The target is bacterial peptide deformylase, with the sequence: MILKVPKEAESPMLYKPSRELSLEEIKSAKIKKFTVDLIETMYAKNGVGIASVQVANPIALCIIARDFTPEKKTDMVLINPKFEKVSVLRDWDEEGCLSVPKIYGKVRRYKKIKVSALDENGEKLEFVAKEFFARICQHEIDHLNGILFNSKAKNLHSLDAQAMIERQSKLEDKK

The starting binder is: DEEFLSNVREFLSSVERHLKYRGPNPKSEKIKEIAKELRKLLDSEKPDIKEIIKVLEELLKTQGFPKL

Modelled complex:
């Protein structure tokens, strides 16, 4: 099922820490189904990742799309995740967010981080994330800490490709 | 028209930047093909606005590079 992604102005919980899950909750049918629905929602909205709080469920769970993981086999589920830098090296790149539609900006992120979390089975995960994968992890874990990218970004600007197409198509139809 | 073309170029640049992170698969290759076609249309001496709209729509339907 595709879940609703409210805009940030409609979702004050985006600015609050999400609640951690117990092992009992992680193994529950409810959380397993929610995880399936959250993954479907991420793909339907063209996300490379999504945090549970973005669908109005303030639990410490996020997804990273498989294409952007090192192995590229399965979508990555991170539960109760934390990260810490591995080196001080950082880079700037453009970010956008499903909860702040049509807004983009440059955010500085660590190039290499160590992530610790639980997987969808409640088993421990620990790995080093690099480059764009590290950027996605930092973005999604920030969501779980009540932090949105636009509070860290510079050069914020809007780009609404669908509206741009619709507007230009109407102009072309006028002869 | 100049504003529309400038905005399409900005969008395409974002797609092209993120393509390097995608793994090889048929969807990624399709996105690459569409992006190349769109770049050619945008770089022509007289960009065909109606054709650019069609190709841009195809790119969006193919799930171009999404948000974080």
């Amino acid at each position: 099922m595709i879940l609703k992604v409210p805009k940030e102005a409609e979702s004050p919980m985006l600015y609050k820490p999400s609640r951690e899950l117990s092992l009992e909750e992680i193994k529950s049918a409810k959380i397993k189904k929610f995880t399936v629905d959250l993954i479907e929602t991420m793909y339907a909205k063209n996300g490379v990742g999504i945090a549970s709080v973005q669908v109005a469920n303030p639990i410490a769970l996020c997804i990273i799309a498989r294409d952007f993981t090192p192995e590229k086999k399965t979508d990555m589920v991170l539960i109760n995740p934390k990260f810490e830098k591995v080196s001080v090296l950082r880079d700037w790149d453009e970010e956008g967010c499903l909860s702040v539609p049509k807004i983009y900006g440059k955010v500085r992120r660590y190039k290499k981080i160590k992530v610790s979390a639980l997987d969808e089975n409640g088993e421990k995960l620990e790995f080093v994330a690099k480059e764009f994968f590290a950027r996605i992890c930092q973005h999604e874990i920030d969501h779980l800490n009540g932090i949105l990218f636009n509070s860290k970004a510079k050069n914020l600007h809007s780009l609404d490709a669908q509206a741009m197409i619709e507007r230009q198509s109407k102009l072309e139809d006028k002869k | 028209d100049e504003e529309f073309l400038s905005n399409v170029r900005e969008f395409l640049s974002s797609v092209e930047r993120h393509l390097k992170y995608r793994g090889p698969n048929p969807k990624s290759e399709k996105i690459k093909e569409i992006a190349k076609e769109l770049r050619k249309l945008l770089d022509s001496e007289k960009p065909d606005i109606k054709e650019i709209i069609k190709v841009l729509e195809e790119l969006l339907k193919t799930q171009g590079f999404p948000k974080l």

None of these binders has been made or tested; their structures and binding effects are all computed predictions.

The first round introduces G23A in a binder loop, where glycine only grazes target D67 and K72. In this binder, the substitution is predicted to boost binding, and the variant becomes the current lead. Alanine rests against both residues and forms a main-chain hydrogen bond with the backbone of D67. Its methyl group probably adds packing while restraining a flexible loop.

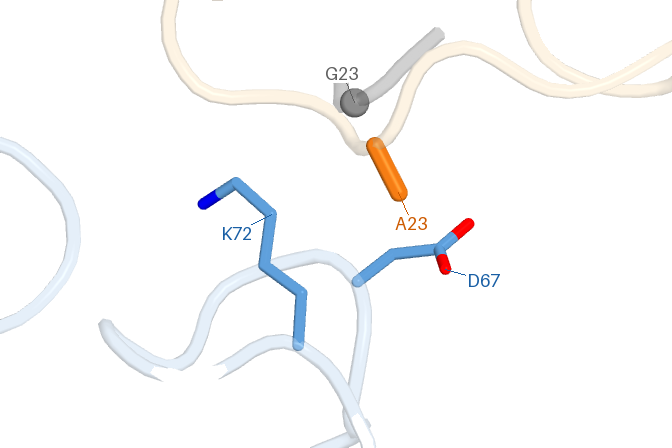
G23A beside target D67 and K72, with the old side chain gray, the new one orange and target residues blue. These views use one predicted model apiece and draw its polar contacts as dashes; only those that persist from model to model count as bonds in the text.

The second round combines R22K and S28K. Binder loop residue R22 forms a salt bridge with target D67 and touches F68, while binder S28, in helix 2, only brushes D67. The pair yields a binder predicted to grip far less firmly than the current lead, and is dropped. The variant cannot be placed reliably on the target, so its contacts offer no explanation.

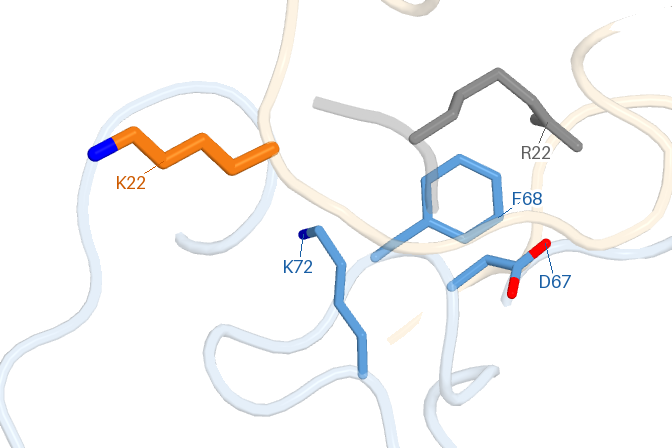
R22K, with the variant laid onto the earlier design's pose, near target D67, F68 and K72.

Next come F4A and F11I in helix 1, where the first phenylalanine contacts target M164 and the second target Y104 and L159. Once they are introduced, the modelled binder is neither appreciably tighter nor weaker, and the lead stands. A4 makes little contact, whereas I11 keeps both partners and adds target E94. Neither ring seems essential, although opposing effects could cancel.

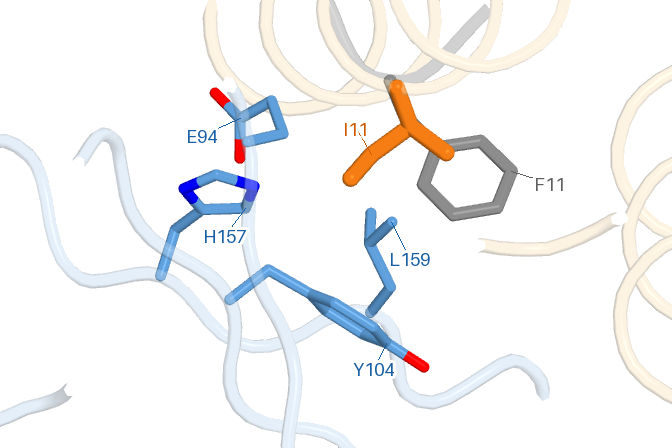
F11I among target E94, Y104, H157 and L159.

The fourth round joins F11N, T62S and K67R. Binder F11 lies against target Y104 and L159. In the binder's C-terminal loop, T62 skims target N46, and K67 touches target L98 and pairs backbones with V48. This binder should bind more avidly than the current lead, and all three substitutions are carried forward. N11 hydrogen-bonds to target H157 and contacts E94 and L159, R67 adds a hydrogen bond to the backbone of target K45, and S62 has no stable partner. The new polar bonds may explain the gain, but no substitution can be credited alone.

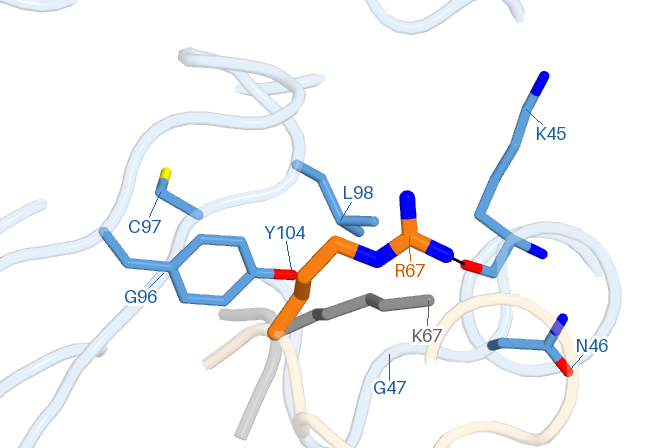
K67R near target K45, G96, C97 and L98.

I53S alters a helix 3 residue that sits against target A161, M164 and I165. It appears to improve predicted binding and is kept. Serine retains only the I165 contact, but its neighbours gain: binder K50 hydrogen-bonds to target S169, K54 reaches target I165 and L56 reaches target A161. A smaller side chain plausibly lets the two helices settle together more favourably.

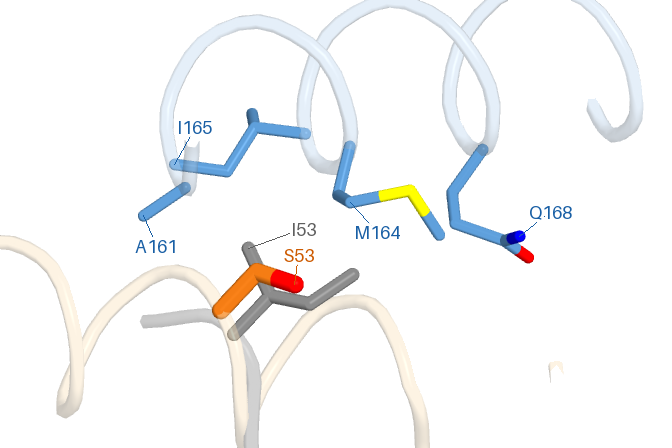
I53S facing target A161, M164, I165 and Q168.

On the same helix, K50L replaces a lysine that touches target Q168, hydrogen-bonds to S169 and forms a salt bridge with E172. In this binder, it leaves computed binding essentially unaltered and is not retained. Leucine loses both polar bonds but lies against target I165 and Q168. Either this packing compensates, or the bonds contribute little, as is common where water competes for them.

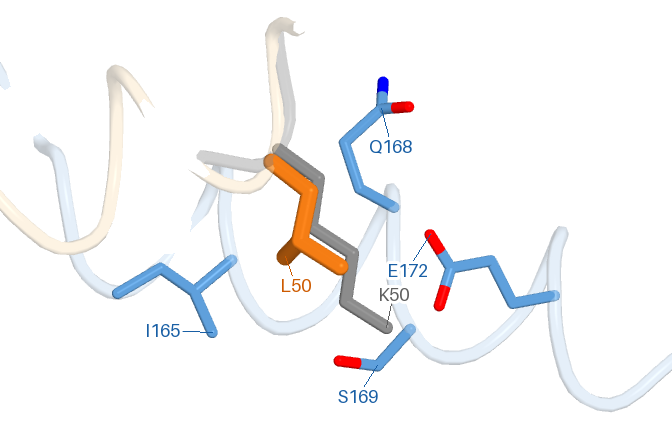
K50L alongside target I165, Q168, S169 and E172.

The seventh round makes S14Y in helix 1, where serine hydrogen-bonds to target D93 and contacts E94. It yields a binder expected to grip far less firmly than the current lead, so serine stays. Tyrosine touches target D93, E94 and F132 without the hydrogen bond, and binder A23 loses its hold on target D67. The ring is probably too bulky here and displaces the neighbouring loop.

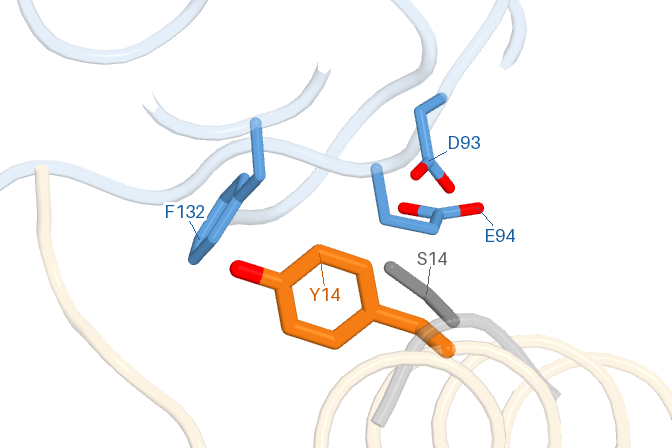
S14Y beside target D93, E94 and F132.

N11E changes the helix 1 asparagine that bonds to target H157 and contacts E94 and L159. Once it is introduced, the binder becomes much weaker in the prediction, and the substitution is discarded. Glutamate preserves the H157 bond but puts a negative charge next to target E94. Since neutral residues of quite different shapes are tolerated here, repulsion is the likeliest cause.

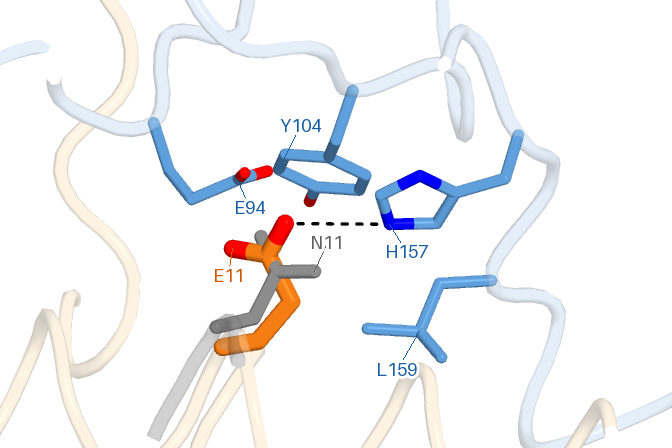
N11E among target E94, Y104, H157 and L159.

Y21F removes the hydroxyl from a helix 1 residue that leans on target E131 and F132 and bonds through its backbone to target K72. This binder should bind about as avidly as the current lead, which keeps its tyrosine. Phenylalanine reproduces all these contacts, suggesting that the hydroxyl contributes little.

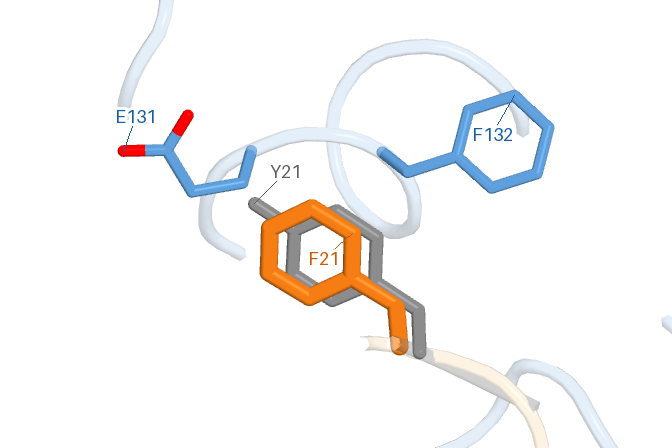
Y21F next to target E131 and F132.

The tenth round pairs F4M in helix 1 with L60F in helix 3, replacing residues that contact target M164 and Y104, respectively. Together they appear to impair predicted binding, and neither is kept. M4 still meets M164 and F60 adds target L159, while binder K50 and K54 lose contacts along the target helix. The larger ring may shift helix 3, though its effect cannot be separated from the methionine's.

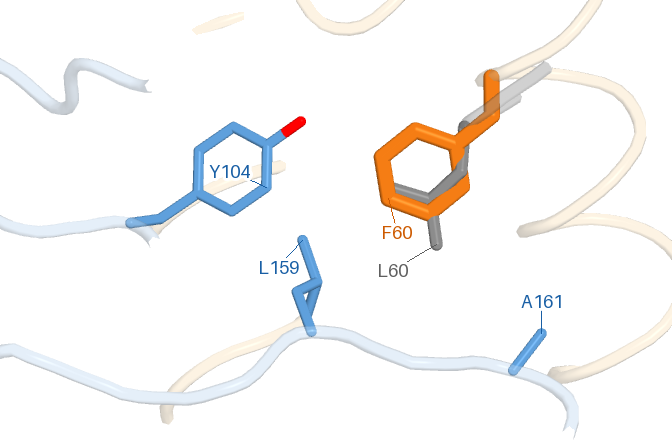
L60F near target Y104, L159 and A161.

N11A and H18F follow, both in helix 1. The asparagine hydrogen-bonds to target H157, and the histidine bonds to target D93 and touches F132. In this binder, the pair sharply reduces computed binding and is rejected. A11 scarcely reaches target L159, F18 lies instead against target V48 and F68, and binder S14 loses target D93 and E94. The helix seems to slip without its polar anchors, although either substitution could be responsible.

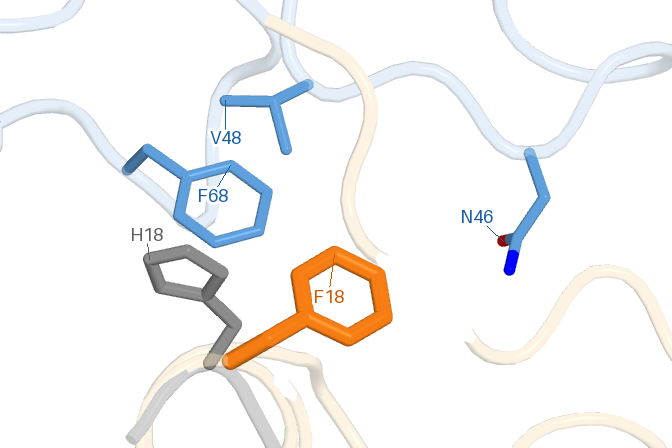
H18F, with the old binder laid onto the new pose, near target N46, V48 and F68.

The twelfth round combines R22M and L68M. Binder R22 now rests only on target F68, while the terminal L68 sits among target V48, E95, F132, R135, I136 and H139 and pairs backbones with G96. The result is predicted to grip more firmly than the current lead, and replaces it. M22 contacts both target D67 and F68. M68 gives up F132 and R135, but its backbone gains hydrogen bonds to target Q54, H139 and L98. Flexible methionine may seat the terminus better, though its share of the gain is unknown.

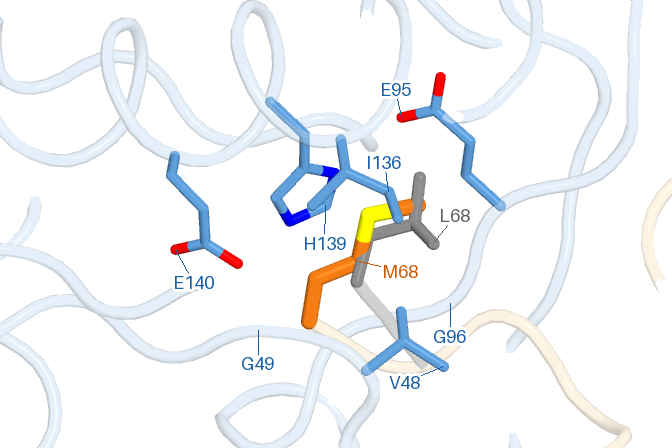
L68M among target V48, E95, G96, I136 and H139.

F4E, E10R and S62A are then made together. In helix 1, F4 touches target M164, and E10 forms a salt bridge with target K106 while lying near E94; binder loop residue S62 grazes target N46. Once these are introduced, the modelled binder becomes much weaker, and the lead is unchanged. E4 trades its packing for a salt bridge with target R167, R10 loses K106, and A62 has no lasting contact. Charge reversal near K106 and the lost packing are both plausible causes.

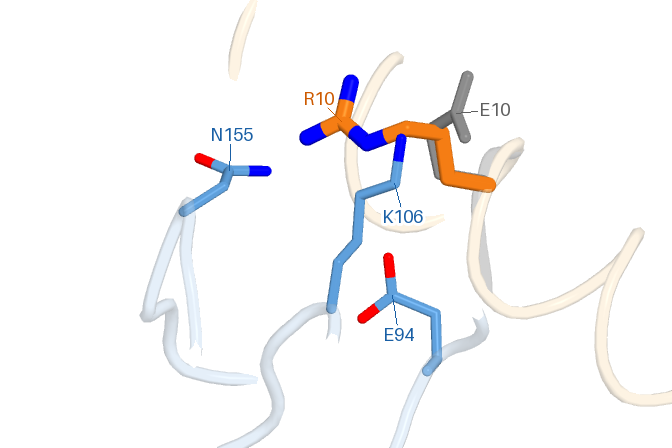
E10R near target E94, K106 and N155.

K61L alters a helix 3 residue whose backbone hydrogen-bonds to target N46. This binder should bind about as avidly as the current lead and is not adopted. Leucine keeps the bond, which presumably depends little on the side chain.

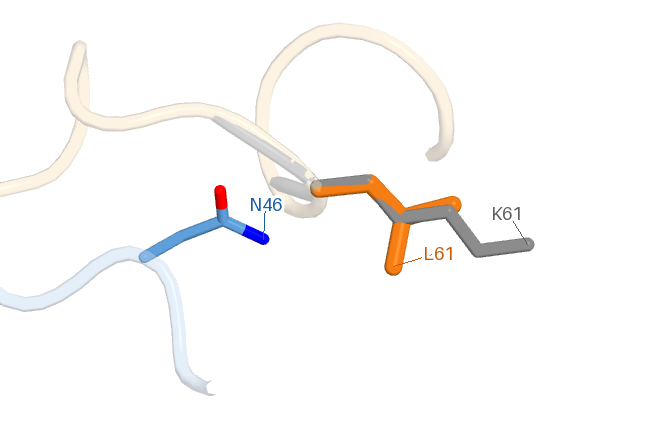
K61L beside target N46.

A23H replaces the loop alanine that touches target D67 and K72 and pairs backbones with D67. It appears to have essentially no effect on predicted binding, so alanine remains. Histidine keeps those contacts and bonds to the backbone of target T69, while binder Y21 loses its bond to target K72. The gain and loss may offset each other.

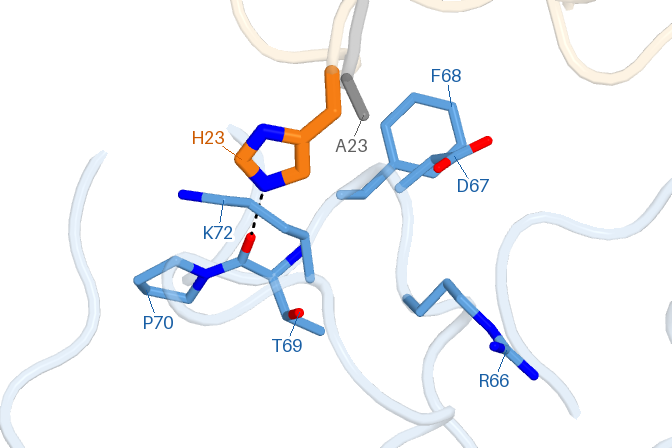
A23H near target D67, T69 and K72.

The best design overall carries F11N, R22M, G23A, I53S, T62S, K67R and L68M, and is predicted to bind far better than the starting binder, with a confidently modelled interface. Its sequence is: DEEFLSNVRENLSSVERHLKYMAPNPKSEKIKEIAKELRKLLDSEKPDIKEISKVLEELLKSQGFPRM

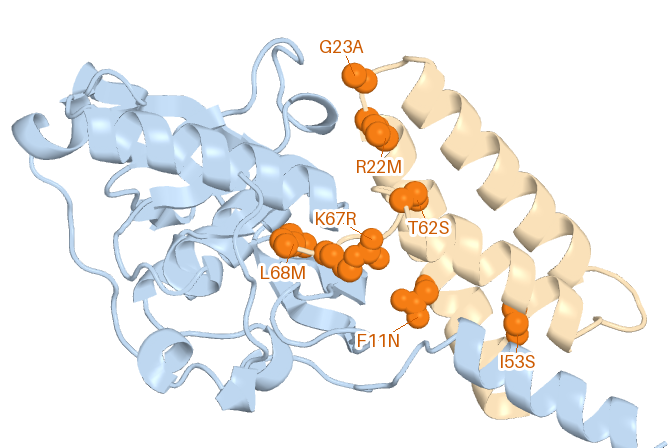
The whole final complex, with the target pale blue, the binder pale orange and side chains that differ from the start as orange spheres.

The predictions favour a binder that engages this target through two helices and their following loops. The C-terminal residues 66 to 68 pair their backbones with target V48, G96 and L98, and a hydrophobic terminal side chain lies among target V48, I136 and H139. Arginine at binder position 67 and methionine at 22 and 68 are favoured, though each only as part of a combination.

Along helix 1, the preferred residues are a neutral hydrogen-bonding side chain at 11, facing target H157, a small polar one at 14, facing target D93, and a tyrosine or phenylalanine at 21, against target F132. Binder E10 and H18 are probably worth preserving. Alanine or histidine is preferred to glycine at binder position 23, and serine to isoleucine at 53, while positions 50 and 61 tolerate leucine. The clearest things to avoid, by these predictions, are a negative charge at 11 and a bulky ring at 14, both of which face the target's acidic D93 and E94 patch.